Student: The target is an ankyrin repeat domain-containing protein from Enterobacterales: MNNNAINALLSCKTPKDIQACINAGSDINTLDSFGRNILFYCKNPRMIDTLVKAGIDFNHADNYGHNVLFNQRNPHILKKLIDSGVDIHHKNGLGQTCLCSLADNISCCKTLINAGINVNNVDKCGRTILFYVKNHSIFDLMVQAGCDINHRDNQGHGIFEICYSLGDFKAKMLIRHISMKDSSPVIFNYLNSESLQIMDLLQKKNLNFTISDNCQVILPT

The starting design is an 89-residue minibinder: MEYFEIDLDLAGEVDLQAAKKALLQVGFRLSPGEIADINSAGLMFDVTQLGPRRVRVTAASLDPISEESKELARRVARVFKEIYEEAQQ

Predicted structure:
Amino acid sequence: MNNNAINALLSCKTPKDIQACINAGSDINTLDSFGRNILFYCKNPRMIDTLVKAGIDFNHADNYGHNVLFNQRNPHILKKLIDSGVDIHHKNGLGQTCLCSLADNISCCKTLINAGINVNNVDKCGRTILFYVKNHSIFDLMVQAGCDINHRDNQGHGIFEICYSLGDFKAKMLIRHISMKDSSPVIFNYLNSESLQIMDLLQKKNLNFTISDNCQVILPT
Amino acid sequence: MEYFEIDLDLAGEVDLQAAKKALLQVGFRLSPGEIADINSAGLMFDVTQLGPRRVRVTAASLDPISEESKELARRVARVFKEIYEEAQQ
């Protein structure tokens, strides 16, 4: 590992400092132990322009198959990287786009959607972004952007079947979805005390459901 | 960069290439909630050799590593060891 070269580049505070390092013979494409070049750690948009002009490999993927977009949580820098030509559609080793890694940051999600990211990307486990969302506003954003609420993973599980308690975010999103006029049917399996509590809540909200002999709840009926 | 390190004994002499491969496969055995938590914490993982039969799994983040993230890293290390030892059979 060329940690000395990476540390020297990380100490640069201005585009002029980076140019001085390059002129002194530093390799700007040097990788750290995670397989990352300096662009992965850059927080200054002007520094990005300097690095791109100097020939940084801006589409480089780290040891996990992440490009720089996967770890950029500032939406302005995220947009800058996309506009500089970083591949928004790049998939990591699990088949996920950066939308999955940023699924808790609504501003980054909006930036990615506006830039044309595929919100229905299916990873190697058969999962879409809705499987990983833990925030109500981001869930709504993804559904509004066209995510399929009934998608099932490679094990046949839907997004709601990983939620077995009444306090769970996805149980709340299920109840919200089935309360909407003309909602798509949802089928999930509950066989425990949480299922009884969920069915009590559905009954209080005057929502139709069916329970099969195998304890499948079919919503709406 | 913040680090949390977990040292493990592996069966037999360490094959570091196989260990790095096993670490990359951990994500296939994690729940969606665990993957979401790894992503939210910005956690990255690496494995290095400490001795003939001993490795270190390192969790790294640009942010401070919470106790919840340390427990998640311990889960990753356990799953890594399972995958590695299954592959060595």

Where do they meet?

Tutor: The binder's first helix lies against target Y64, L94 and K124. Its second helix covers a stretch including target C100, S101, D104, Y132 and K134, while its strands and loops reach target F34, R36, Y41 and Y64. All structures and outcomes here are computed rather than measured, with binding judged by a model's score for the interface.

Student: Call the best design so far the parent. Binder F28, in the first helix, rests against target L94 and K124. What does F28Y do?

Tutor: Predicted binding is greatly reduced. The variant cannot be placed reliably, so its contacts are unknown. Tyrosine adds only a hydroxyl, which may be hard to accommodate beside the target's leucine and the hydrocarbon part of its lysine.

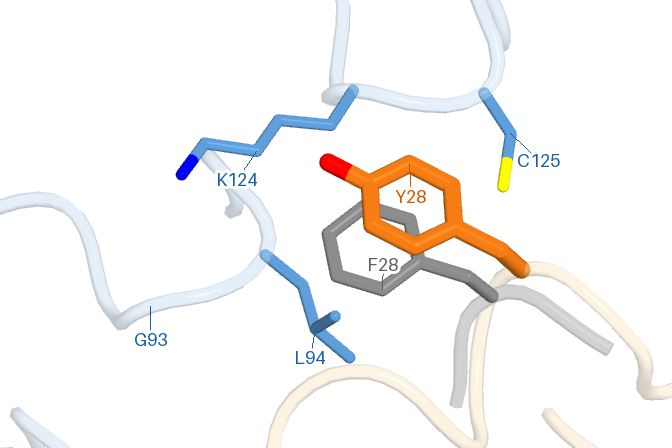
Binder F28Y, with the old side chain gray, the new one orange, and target G93, L94, K124 and C125 blue. These views use one predicted model apiece and draw its polar contacts as dashes; a bond that most other predictions lack is treated as absent in the text.

Student: Binder L30 sits in a loop and just grazes target R127. How does L30F fare?

Tutor: It is far inferior by the score, with no dependable pose. Losing so faint a contact hardly explains that; perhaps the ring disturbs the loop between the binder's helices.

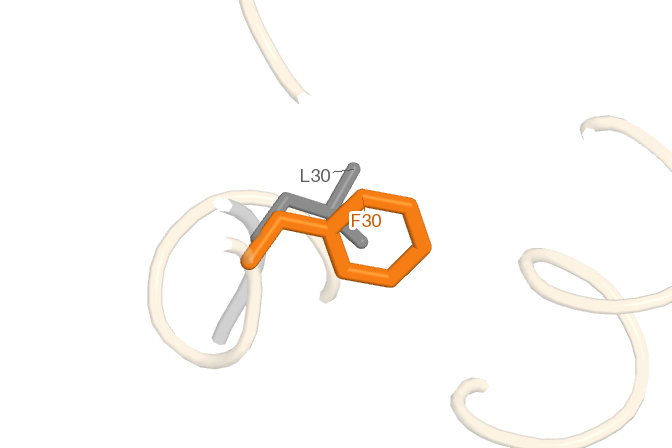
Binder L30F, with no target residue near enough to draw.

Student: What about F28E, which puts a charge where the binder's ring meets target L94 and K124?

Tutor: The modelled interface deteriorates sharply. E28 only brushes target L94, K124 and C125. Glutamate could in principle pair with the lysine, but no salt bridge appears, so it probably gives up nonpolar packing for little return.

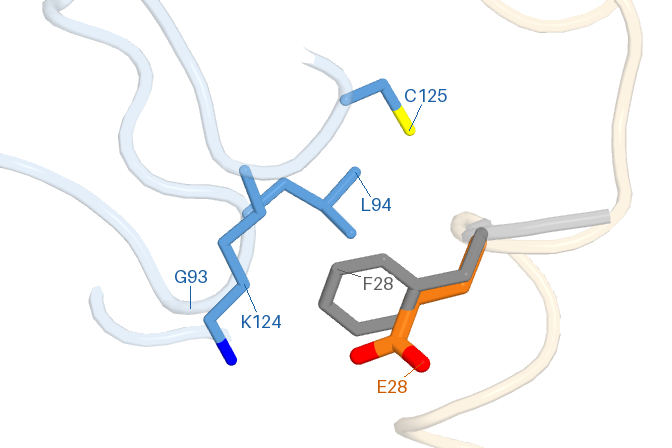
Binder F28E beside target G93, L94, K124 and C125.

Student: Binder F45, on the second strand, makes a backbone hydrogen bond to target Y64. What happens with F45V?

Tutor: It is predicted to bind much worse, and its position on the target is uncertain. Valine offers the same backbone groups, so the phenyl ring may help hold the strand in place.

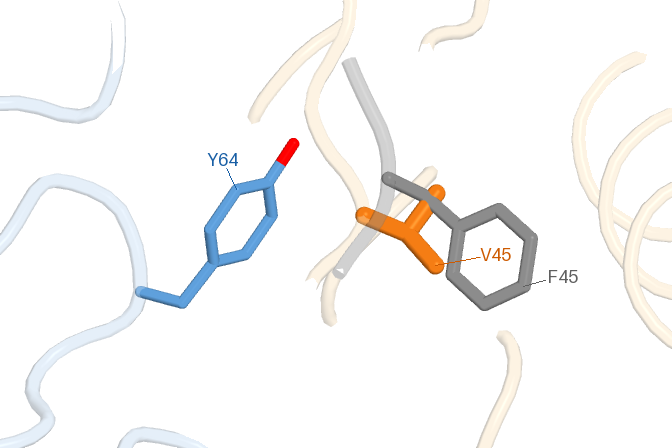
Binder F45V beside target Y64.

Student: In the second helix, binder D37 forms a salt bridge with target K134. What comes of D37E?

Tutor: Predicted binding is heavily reduced, and no trustworthy pose emerges. The charge is the same but the side chain is one carbon longer, which suggests that reach and geometry matter here.

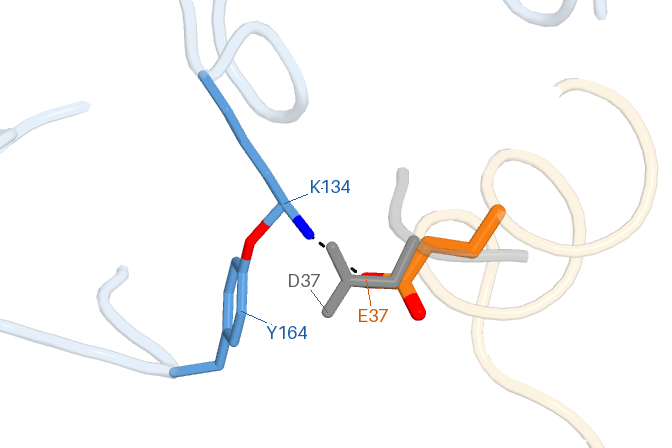
Binder D37E with target K134 and Y164.

Student: And F28L, at the binder position lying against target L94 and K124?

Tutor: This replacement is far inferior by the score, with no reliable contacts to inspect. Together with tyrosine and glutamate, it suggests that the site prefers a flat, wholly nonpolar ring, and that hydrophobicity alone is insufficient.

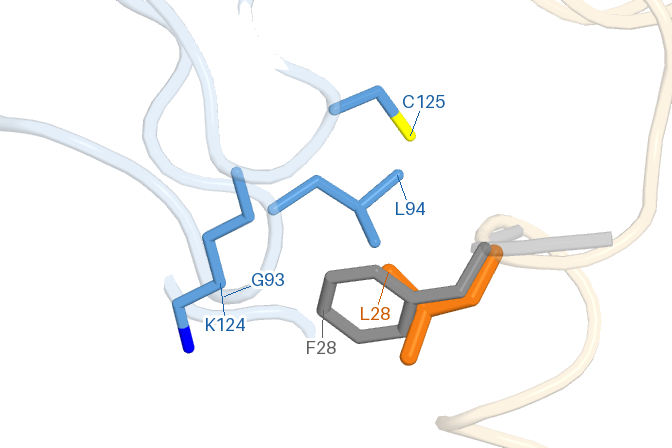
Binder F28L among target G93, L94, K124 and C125.

Student: Binder Q17, in the first helix, has no lasting target contact, while S40, in the second, hydrogen-bonds to target D104. What does Q17E/S40A give?

Tutor: Predicted binding is improved, and this becomes the parent. E17 also makes no steady contact, and A40 sits against target D104 without the hydrogen bond. Alanine favors helices more than serine does, which might steady this segment, but neither replacement is tested alone, so neither can take the credit.

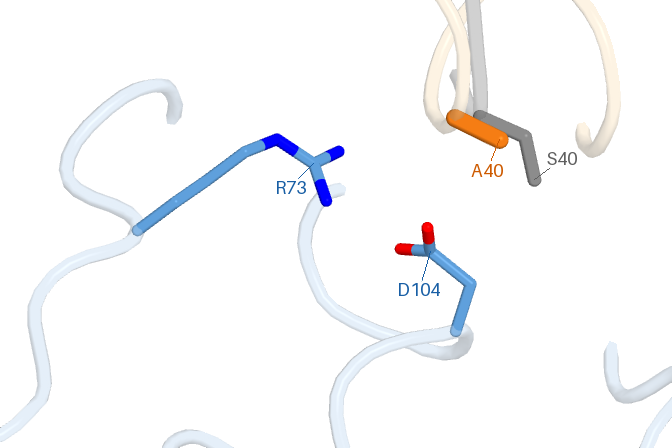
Binder S40A with target R73 and D104.

Student: On this parent, what does F45V do to the binder position whose backbone bonds to target Y64?

Tutor: The variant is predicted to bind worse. V45 keeps that hydrogen bond, and binder Y3 picks up a contact with target F34. The contacts don't explain the decline, though it fits the idea that the ring supports the binder's own structure.

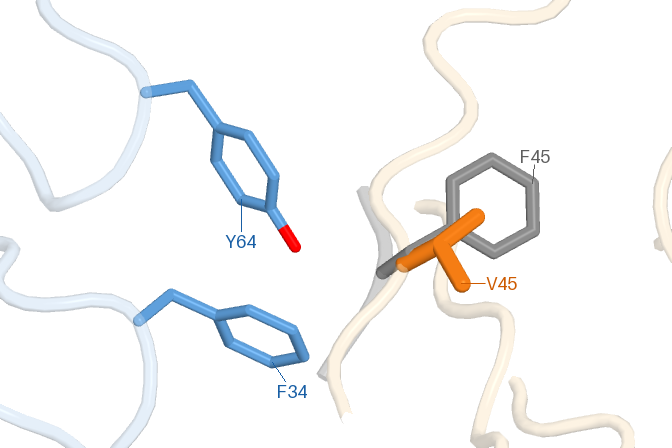
Binder F45V with target F34 and Y64.

Student: Binder G27, in the first helix, lightly touches target L94, and F45 has its backbone bond to target Y64. How about G27V/F45W?

Tutor: The modelled interface deteriorates greatly. V27 nestles against target L94, and binder F28 and N39 gain packing with target C125 and C100, respectively. However, W45 loses the hydrogen bond and only skims target F34 and Y64. The larger ring may displace the strand, although the valine could also be responsible.

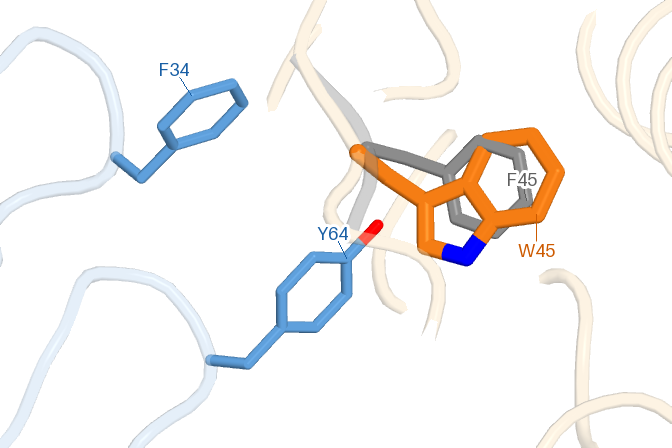
Binder F45W with target F34 and Y64.

Student: In the second helix, binder A36 contacts target Y132 and K134, and A40 contacts target D104. What is the result of A36L/A40V?

Tutor: By the score, it is far inferior to the parent. Both new side chains keep the same partners, so the contacts offer no clear cause. Possibly this helix face lies too close to the target for extra bulk at one or both positions.

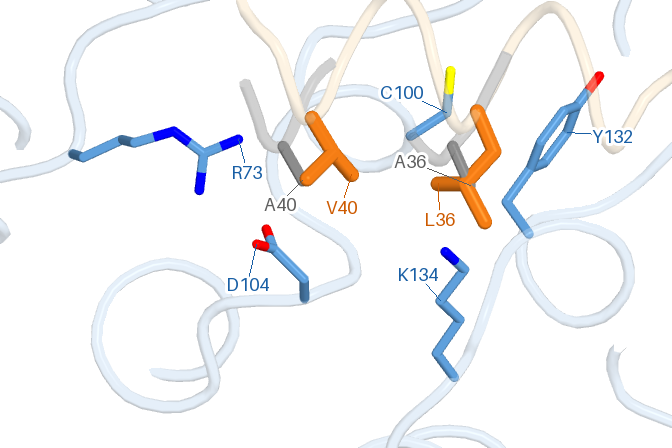
Binder A36L/A40V with target R73, C100, D104, Y132 and K134.

Student: Binder N39, in the second helix, hydrogen-bonds to the backbone of target C100 and touches S101. Binder A60, on the third strand, meets target F34. What about N39L/A60E?

Tutor: Predicted binding is sharply reduced, and the pose is unresolved. Leucine cannot make side-chain hydrogen bonds, and glutamate would bring a charge to a nonpolar ring. Either could be costly, and this trial cannot separate them.

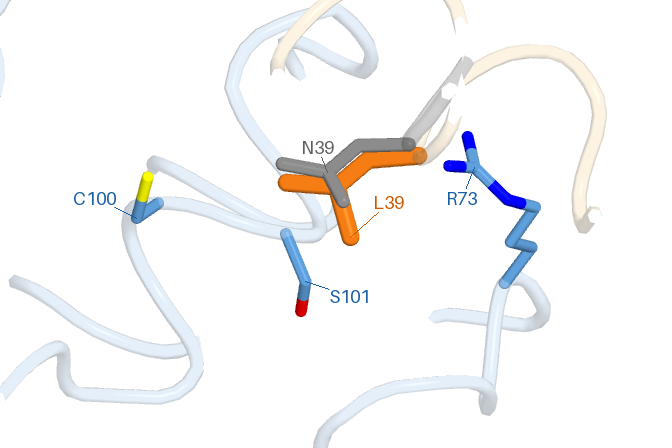
Binder N39L, laid onto the parent's pose, with target R73, C100 and S101.

Student: What if F45Q puts a polar side chain where the binder's backbone bonds to target Y64?

Tutor: It is predicted to bind far worse, with no convincing placement. A flexible amide presumably cannot supply the support that the phenyl ring gives.

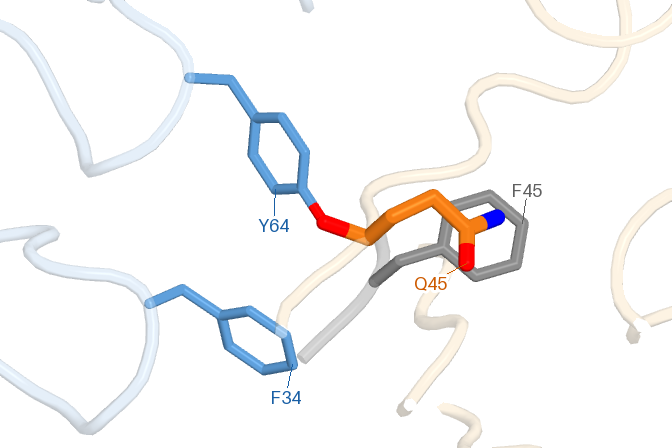
Binder F45Q with target F34 and Y64.

Student: And L30Y, in the binder loop that skirts target R127?

Tutor: The modelled interface deteriorates severely, leaving the contacts uncertain. Both aromatic replacements here fare poorly, so the loop may lack room for a ring.

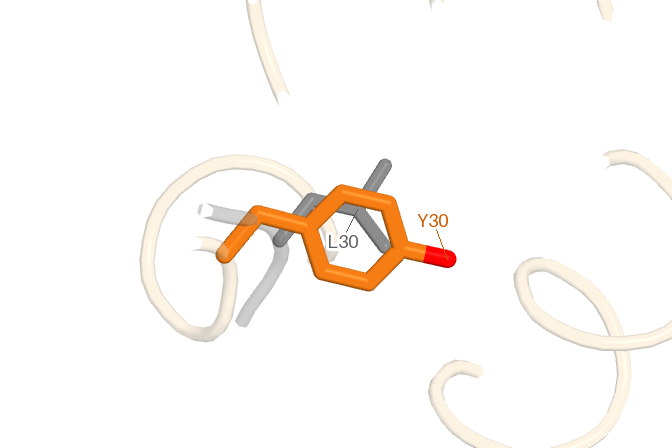
Binder L30Y, with no target residue close enough to show.

Student: G27W/F45L changes the binder's light contact with target L94 and the residue bonded to target Y64. How does it compare?

Tutor: It is far inferior by the score and gives no credible pose. Tryptophan may crowd the space around glycine, or leucine may be a poor substitute for the ring; their effects cannot be told apart.

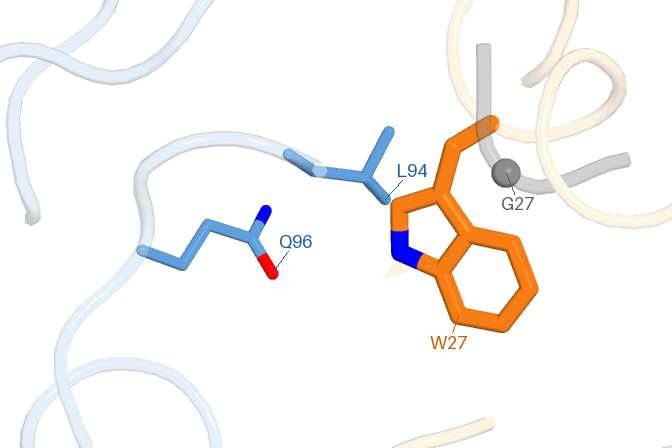
Binder G27W with target L94 and Q96.

Student: What does N39Y do, where the binder's asparagine bonds to the backbone of target C100 and leans on S101?

Tutor: The modelled interface improves, and the replacement is kept. Y39 hydrogen-bonds to target N92 and Q96 and lies against Q96, C100 and S101. The old backbone bond goes, as does the contact between binder A40 and target D104. Tyrosine probably suits this spot because its ring provides packing surface while its hydroxyl reaches more distant polar partners.

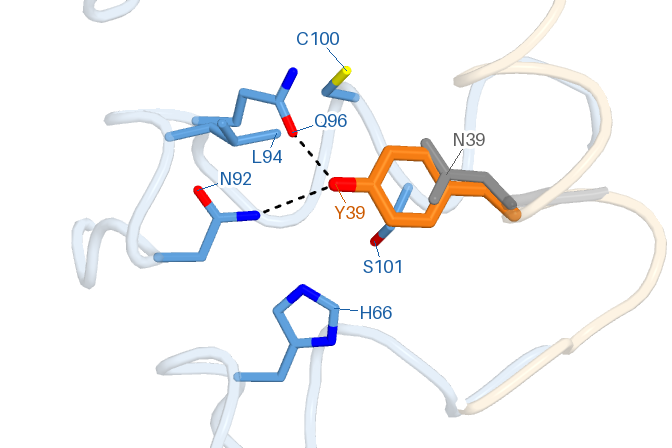
Binder N39Y with target H66, N92, L94, Q96, C100 and S101.

Student: Which design is best overall?

Tutor: The one carrying Q17E/N39Y/S40A. It is predicted to bind far better than the start, and its interface is modelled with confidence. Its sequence is: MEYFEIDLDLAGEVDLEAAKKALLQVGFRLSPGEIADIYAAGLMFDVTQLGPRRVRVTAASLDPISEESKELARRVARVFKEIYEEAQQ

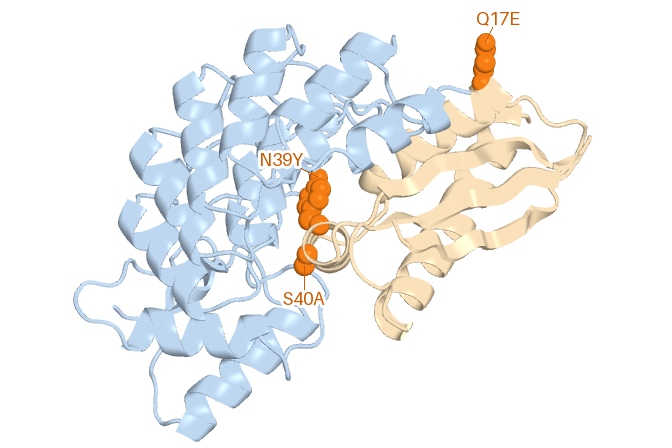
The final complex, with the target pale blue, the binder pale orange and side chains that differ from the start as orange spheres.

Student: So what does this target want from a binder?

Tutor: The predictions favor tyrosine at binder position 39, packing and hydrogen-bonding around target Q96. They favor phenylalanine at 28, against target L94 and K124, and at 45, where the binder's backbone bonds to target Y64. Aspartate is preferred over glutamate at 37, opposite target K134. Alanines at binder 36 and 40 and glutamate at 17 are supported only by paired replacements.

Other contacts carry the modelled interface but are untested: binder P32 and I35 around target Y132, binder L24 on target Y64, binder M44, D46 and A60 on target F34, and binder M1 and L62 on target Y41.

On the binder, the predictions argue against tyrosine, leucine or glutamate at 28, phenylalanine or tyrosine at 30, and valine or glutamine at 45. With less certainty about the individual culprits, they also discourage extra bulk at 27, 36 and 40, and the pair N39L/A60E.